Mutations in a nanobody directed at a DUF3108 domain-containing protein

The target is a DUF3108 domain-containing protein from an unclassified Psychrosphaera.

Target sequence, possibly a single domain: MQANTYDPLLVFEILRLNLSSKNFDTSYQVYDDAKIKDYLFVNEGTEVISTNVSEPECVKVTRVRKNSTRKTTFWFSEKYNFVPVKVLQKKDGDEVATMIIDSIELK

Starting nanobody, numbered sequentially along the chain: EVQLVESGGGLVQAGGSLRLSCVASGITSGLYYMAWYRQPPGNERDWVATIFGDLIAYADSVKGRFTVSRDNAKNTLYLQMNSLEPEDTATYYCWDVLRDIWGQGTLVTVSS

Modelled complex:
């Protein structure tokens, strides 16, 4: 039995930690909207991302959903302790939202 | 049910300031992975600012004028907007990136 159930905030932190330790689970049980759901992540390999301040090599990870065409792709930068420097949301293959970090400020 | 509600928009003269709020309901954890977007009339949504854990980032067009912050006790994200310009006129949205939830938006109008 490995049924740890996470809230969505915690699952993202655990995903970040697993990437930093070179360990990658693809599925997490999450208590979300009063239901237990499986969050599925696909490791799509590495990619260099151009930002205004650097060109870090990133791990490209996509959250996919069983009953939705909505996908969210994160580019996690090892240089910045696996904080995402790019996020892309798509629905029906179309971009809905894109973020690329113009600068990085840690507090 | 998790919901995001923006508030604090309104009419302000150029050079003025506004503080927007984004209140999350239905969660008890802090607002750690959030973004602000804005949609000018007749245009697409543009990224404004991001707070991802300890990472804070701003679009170049607002850097130095806007400040994002949060109050964990109130589950509220803030956007302090100073030195407002007419091009800042837009509907402002907050986005919970992990849950993929958008608020309904709050309209900011900056007159010259």
């Amino acid at each position: 039995m490995q049924a740890n159930t996470y809230d969505p905030l915690l699952v993202f932190e655990i995903l970040r930690l697993n990437l930093s330790s070179k360990n990658f689970d693809t599925s997490y049980q999450v208590y979300d909207d009063a239901k237990i759901k499986d969050y599925l992540f696909v490791n799509e390999g590495t990619e260099v991302i151009s930002t205004n301040v650097s060109e870090p090599e990133c791990v490209k990870v996509t959250r996919v959903r069983k009953n939705s065409t909505r996908k969210t792709t994160f580019w996690f930068s090892e240089k910045y302790n696996f904080v995402p420097v790019k996020v892309l949301q798509k629905k029906d293959g179309d971009e809905v939202a894109t973020m690329i970090i113009d600068s990085i400020e840690l507090k | 049910e998790v919901q995001l509600v923006e508030s604090g928009g309104g009419l302000v003269q150029a050079g003025g300031s506004l503080r927007l709020s984004c209140v999350a309901s239905g969660i008890t954890s802090g607002l750690y992975y959030m973004a602000w977007y804005r949609q000018p009339p007749g245009n697409e949504r543009d990224w404004v600012a991001t707070i991802f854990g300890d990472l804070i980032a701003y679009a170049d067009s607002v850097k130095g004028r806007f400040t994002v912050s949060r109050d964990n006790a109130k589950n509220t994200l803030y956007l302090q907007m100073n030195s407002l310009e007419p091009e800042d006129t837009a509907t402002y949205y907050c986005w919970d990136v992990l849950r993929d939830i958008w608020g309904q938006g709050t309209l900011v109008t900056v007159s010259s």

All structures and binding changes reported here are computational predictions, not measurements.

The first candidate carries Arg99→Tyr in the binder's CDR3 and is expected to be a weaker binder than the starting design. Arg99 packs against target Pro8 and forms a salt bridge with target Asp32. Tyrosine cannot supply that charge, which may matter in this background, but the candidate has no reliable pose to show the cause.

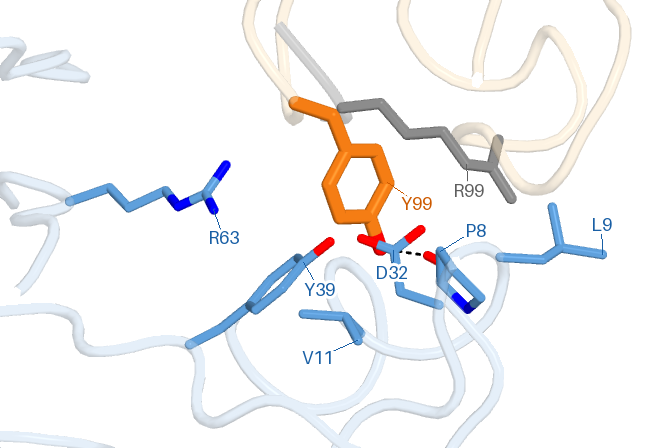
Arg99→Tyr near target Pro8, Asp32 and Tyr39, with the old side chain in gray, the new one in orange and target residues in blue. Here and below, any dashes link polar atoms that lie close in one sampled model; the text follows the consensus of the predictions, so the two can differ.

With Tyr32→Pro in CDR1, the nanobody is expected to bind more weakly than the running best, still the starting design. The tyrosine rests on Leu9 in a target helix. Proline removes the aromatic ring and constrains the backbone, either of which could disturb this contact; its placement is uncertain.

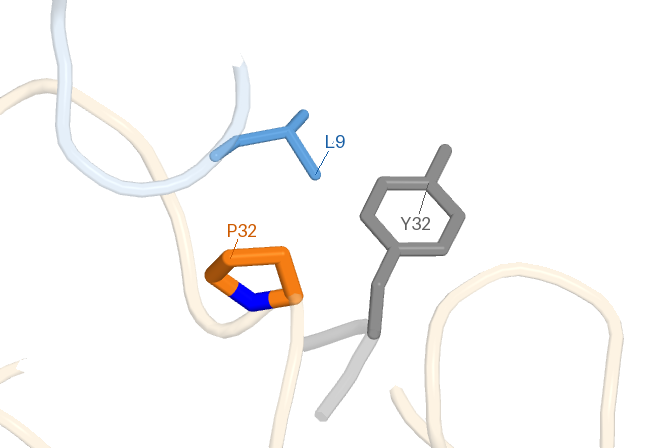
Tyr32→Pro beside target Leu9.

Asp100→Tyr in CDR3 also gives an expected weaker binder. The aspartate forms salt bridges with target Arg65 and Arg70 and a hydrogen bond with target Gln89. No dependable complex emerges for the mutant, but a bulky neutral ring plausibly suits this positively charged site less well than a small carboxylate.

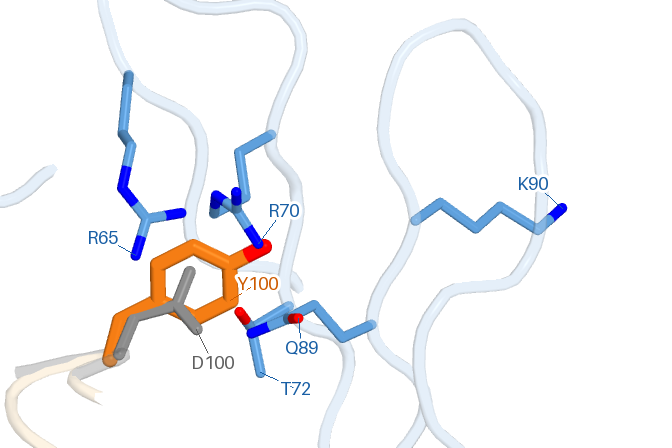
Asp100→Tyr, laid onto the earlier design's pose, near target Arg65, Arg70 and Gln89.

A weaker binder is expected from Leu55→Val + Ala57→Val in CDR2. Leu55 lies against target Val83, Ile101, Ile104 and Leu106, while Ala57 touches target Ile101. One side chain becomes shorter and the other bulkier. The new arrangement is unresolved, and neither mutation can be blamed individually.

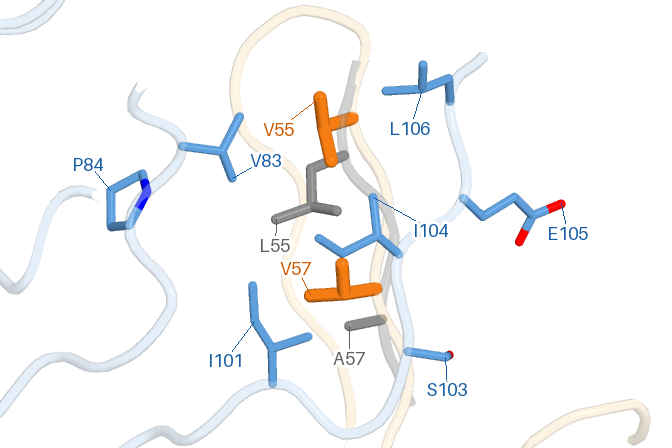
Leu55→Val + Ala57→Val near target Val83, Ile101, Ile104 and Leu106.

The candidate with Tyr33→Arg in CDR1 is expected to be a weaker binder too. Tyr33 packs against target Phe12, ring against ring. A flexible, charged side chain is probably a poor substitute on this nonpolar surface, although the mutant cannot be docked with confidence.

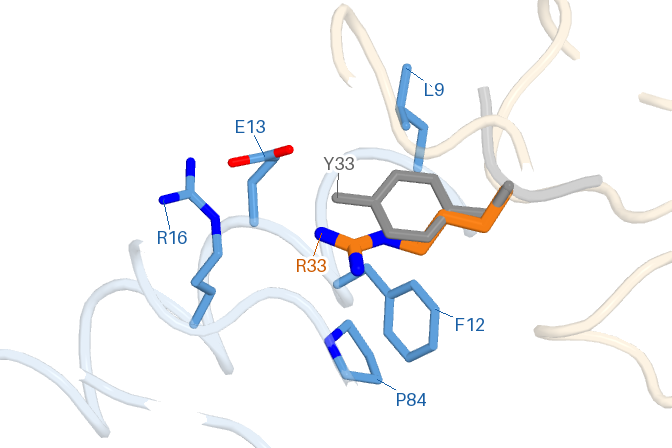
Tyr33→Arg near target Leu9, Phe12 and Glu13.

Tyr32→Ile + Asp54→Arg, spanning CDR1 and CDR2, lowers expected binding. In the running best, Tyr32 contacts target Leu9, and Asp54 makes a backbone-to-backbone hydrogen bond with target Lys107. Losing the ring could matter, as could placing a positive charge near a lysine. Without a trustworthy pose or separate mutants, the effects cannot be told apart.

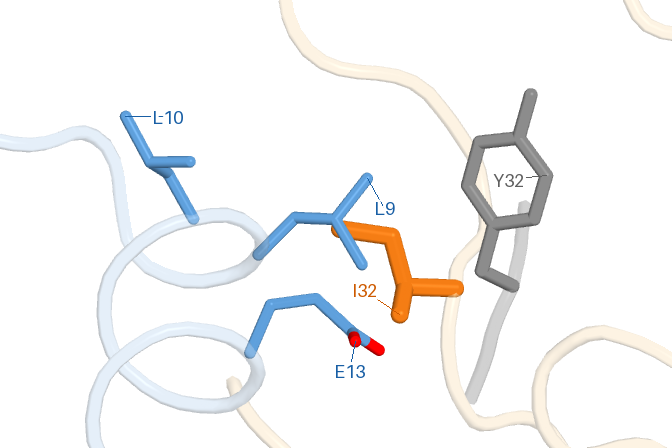
Tyr32→Ile, laid onto the earlier design's pose, near target Leu9, Leu10 and Glu13.

For Tyr33→Val, the expectation is again a weaker binder. Valine is nonpolar, but it may be too short to replace the tyrosine ring against target Phe12. The binding geometry is uncertain, so this is only an inference that hydrophobicity alone is insufficient here.

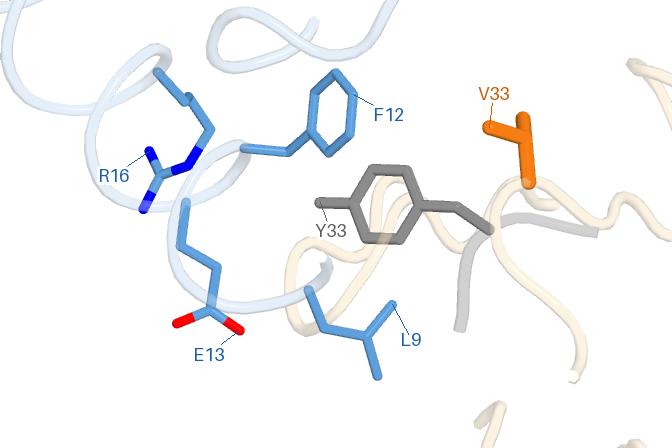
Tyr33→Val near target Leu9, Phe12 and Glu13.

Asp100→His is expected to make the nanobody a weaker binder. Histidine can form hydrogen bonds, but it lacks the negative charge that pairs aspartate with target Arg65 and Arg70. Like tyrosine at this position, it yields no convincing pose, which suggests that polarity does not substitute for charge.

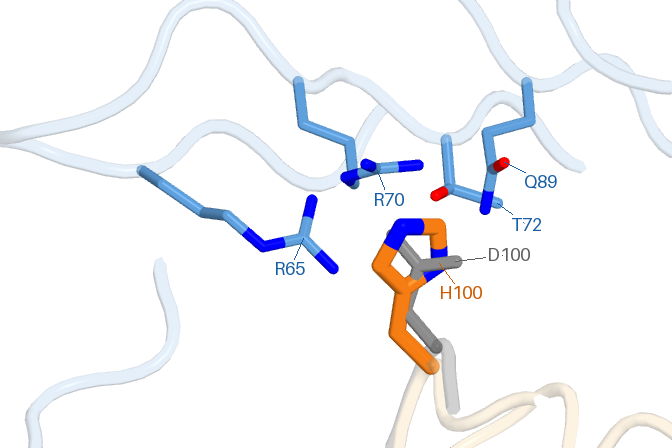
Asp100→His, laid onto the earlier design's pose, near target Arg65, Arg70 and Gln89.

The candidate with Tyr33→Phe + Ala57→Thr is expected to be a stronger binder and becomes the running best. Where Tyr33 contacts target Phe12, Phe33 also reaches target Phe74, Pro84, Val87 and Met99. Thr57 keeps the contact with target Ile101 and adds Ser103, and binder Trp95 gains a contact with target Val87. Dropping the hydroxyl may let the ring at position 33 settle into a nonpolar pocket, consistent with the results for arginine and valine. The two mutations arrive together, however, so the gain belongs to the pair.

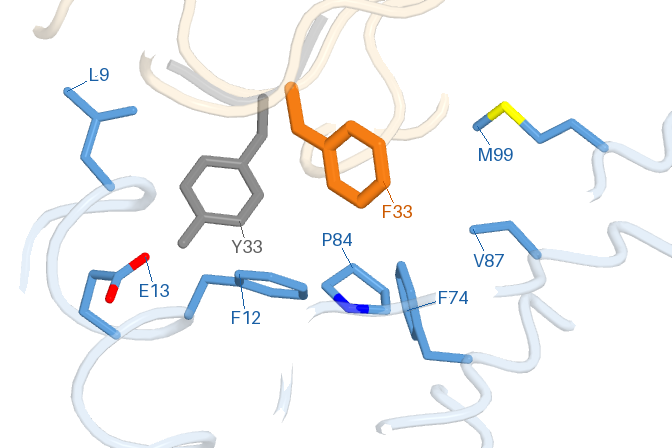
Tyr33→Phe among target Phe12, Phe74, Pro84, Val87 and Met99.

Arg99→Tyr, now made on this running best, gives an expected stronger binder and is carried forward. Tyr99 keeps the contact with target Pro8 and packs against target Asp32 in place of the salt bridge. Binder Leu98 picks up target Leu9, while binder Ser29 and Tyr32 lose contacts with target Asp7 and Glu13, respectively. The same mutation is unfavorable in the starting design, so its effect depends on the background. One possibility is that Phe33 and Thr57 secure the complex enough for ring packing to replace the charge pair.

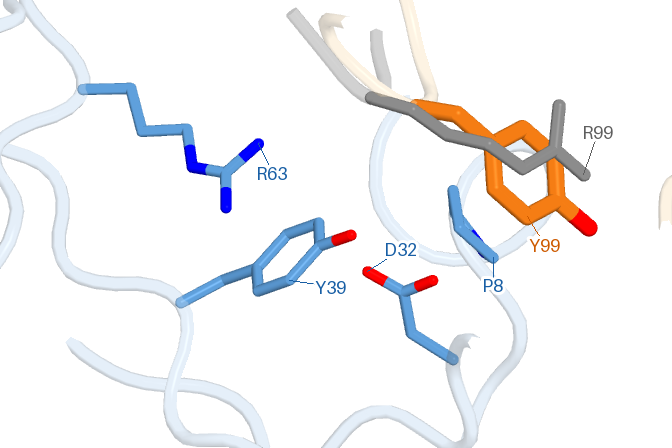
Arg99→Tyr near target Pro8, Asp32, Tyr39 and Arg63.

With Asp100→Trp, the candidate is expected to be a far weaker binder than the running best. Asp100 still pairs with target Arg65 and Arg70 and hydrogen bonds to Gln89, and it also makes a backbone hydrogen bond to Arg70. The tryptophan mutant has no well-defined binding mode. Every replacement tried here removes the charge and adds bulk, so either change or both may be responsible.

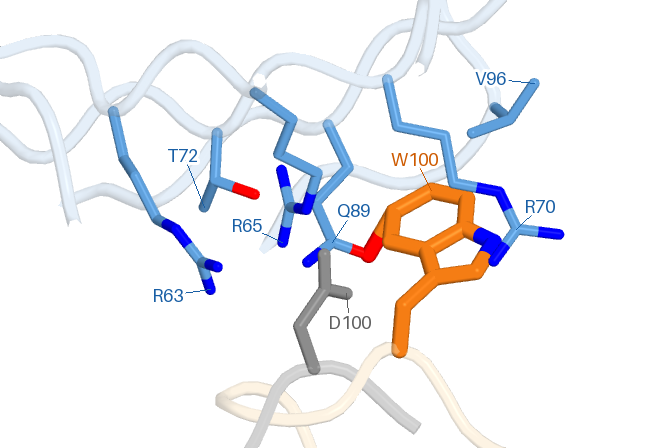
Asp100→Trp near target Arg65, Arg70 and Gln89.

A stronger binder is expected from Phe52→Leu in CDR2, and this candidate becomes the running best. Phe52 touches target Phe12, Val83 and Pro84; leucine retains Phe12 and Pro84. Elsewhere, binder Glu1 loses a backbone hydrogen bond to target Asp33, and binder Asp100 no longer packs against target Arg65, though their salt bridge remains. These losses do not explain the gain. A smaller nonpolar side chain may simply fit more easily beside the pocket that binder Phe33 occupies.

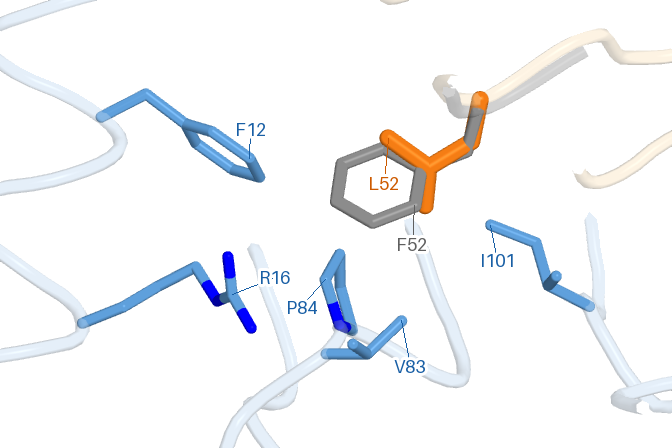
Phe52→Leu near target Phe12, Val83 and Pro84.

Leu55→Glu leaves expected binding about the same, and the running best keeps leucine. The contact with target Ile104 gives way to one with target Glu105, bringing two negative charges close together. Meanwhile, binder Leu52 gains target Leu106, and binder Glu1 regains its hydrogen bond to target Asp33. These changes may offset one another, or position 55 may contribute little in this background.

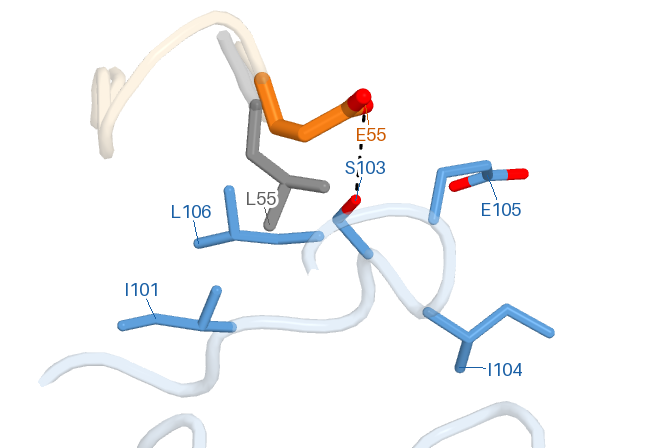
Leu55→Glu near target Ile104, Glu105 and Leu106.

The candidate carrying Thr50→Met in CDR2 is expected to be a weaker binder. Threonine sits against target Met99, and the longer methionine reaches target Ile101 as well. However, binder Phe33 loses its own contact with Ile101, and binder Trp95 loses target Thr72. The added length appears to compete with neighbors that already cover this surface.

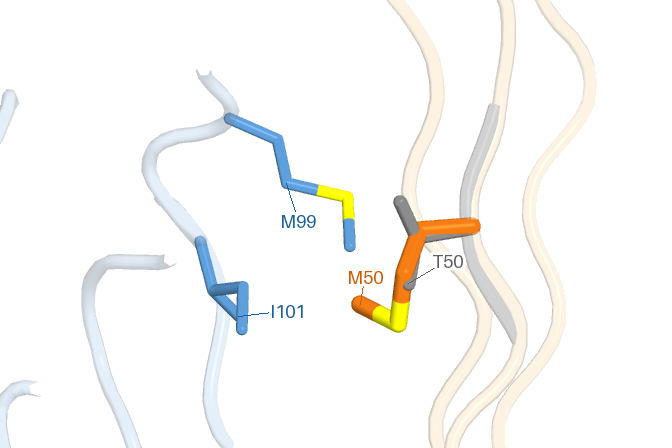
Thr50→Met beside target Met99 and Ile101.

Val97→Glu in CDR3 gives what is expected to be a much weaker binder. Valine packs against target Phe74. Glutamate keeps that contact, touches target Phe12, forms salt bridges with target Arg63 and Arg65, and hydrogen bonds to target Thr72. Despite these additions and some gains elsewhere, binder Phe33 loses target Pro84 and binder Val2 loses target Asp33. A likely explanation is that burying a carboxylate beside aromatic rings costs more than the new polar contacts return.

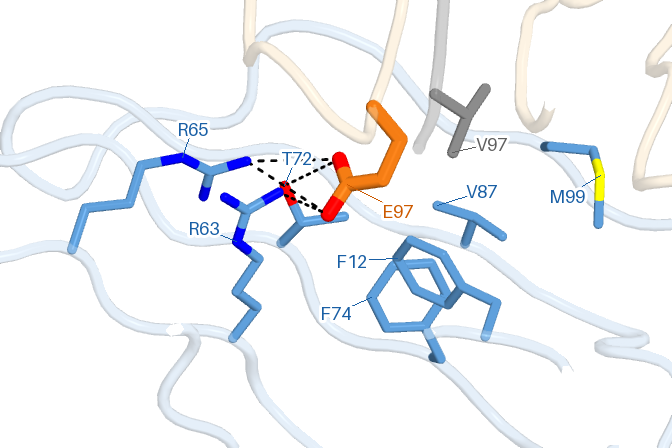
Val97→Glu near target Phe12, Arg63, Arg65, Thr72 and Phe74.

With Thr57→Ser, expected binding is essentially unchanged, and threonine is retained. In the running best, Thr57 only grazes target Ile101, Asp102 and Ser103. Serine makes similarly faint contacts and also brushes target Ile100. The threonine methyl group therefore seems to matter little at this edge of the interface.

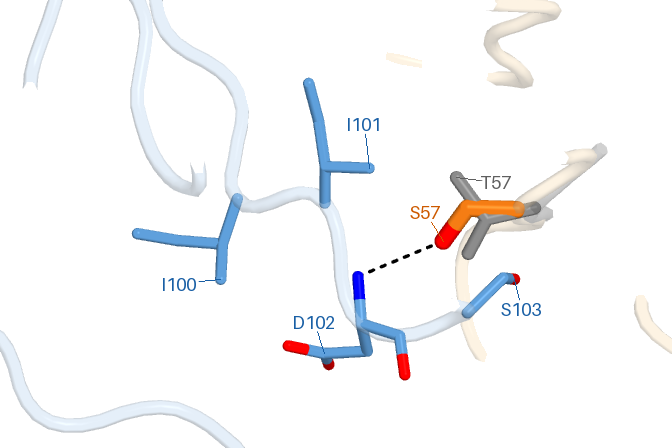
Thr57→Ser near target Ile100, Ile101, Asp102 and Ser103.

Leu98→Phe in CDR3 is expected to produce a far weaker binder. Leucine packs against Leu9 and Phe12 on the target helix. Phenylalanine keeps Phe12 but leaves Leu9, reaching target Val11, Tyr39 and Phe41 and making a backbone hydrogen bond to target Arg63. Although some contacts appear elsewhere, binder Ser29 also loses Leu9, and binder Val2 loses target Asp33. The larger ring may shift the loops away from their fit against the helix.

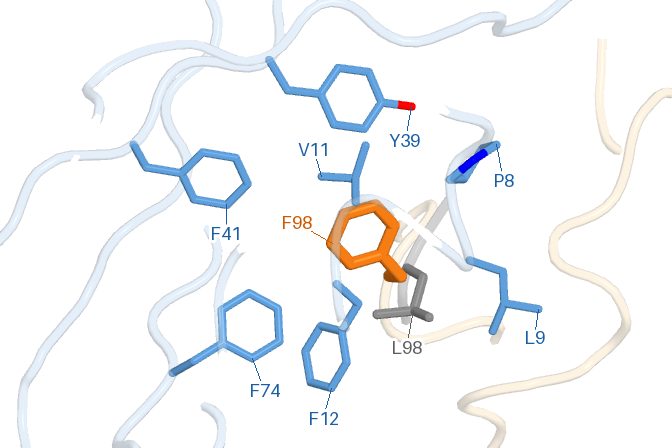
Leu98→Phe near target Leu9, Val11, Phe12, Tyr39 and Phe41.

The best design overall carries Tyr33→Phe + Phe52→Leu + Ala57→Thr + Arg99→Tyr. It is expected to be a far stronger binder than the starting nanobody, and its interface is predicted with confidence.

Final sequence: EVQLVESGGGLVQAGGSLRLSCVASGITSGLYFMAWYRQPPGNERDWVATILGDLITYADSVKGRFTVSRDNAKNTLYLQMNSLEPEDTATYYCWDVLYDIWGQGTLVTVSS

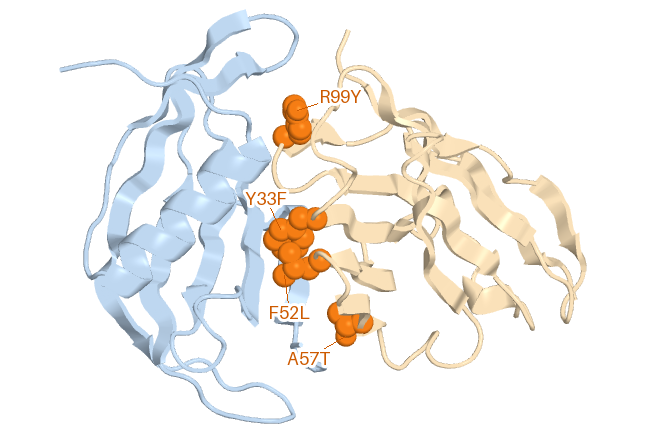
The whole final complex, with the target in pale blue, the binder in pale orange and side chains that differ from the start as orange spheres.

Against this target, the predictions favor closely fitted nonpolar side chains on the surface formed by target Leu9, Phe12, Phe74, Pro84, Val87, Met99 and Ile101. Binder Phe33 occupies its center, where an aromatic ring without a hydroxyl appears suitable, although it is tested only together with Thr57. Around it, the preferred binder residues are moderate in size: threonine at 50, leucine at 52 and 98, and valine at 97. Binder Tyr32 covers target Leu9 and Phe12, and neither candidate that replaces it is favored. Binder Tyr37, Trp47, Trp95 and Trp102 lie along the target strand around Ala97 and Met99, but their importance is untested.

At the polar margin, the predictions favor a small acidic residue at binder position 100, where aspartate meets target Arg65, Arg70 and Gln89. Tyrosine at binder position 99 is preferred against target Pro8 and Asp32 only in the background containing Phe33 and Thr57. Binder positions 55 and 57 tolerate glutamate and serine, respectively, though valine at both is disfavored in the starting design. The changes to avoid are a charged or short side chain at 33, a buried charge at 97, extra bulk at 50 or 98, and a ring in place of Asp100, even when a mutation adds contacts of its own.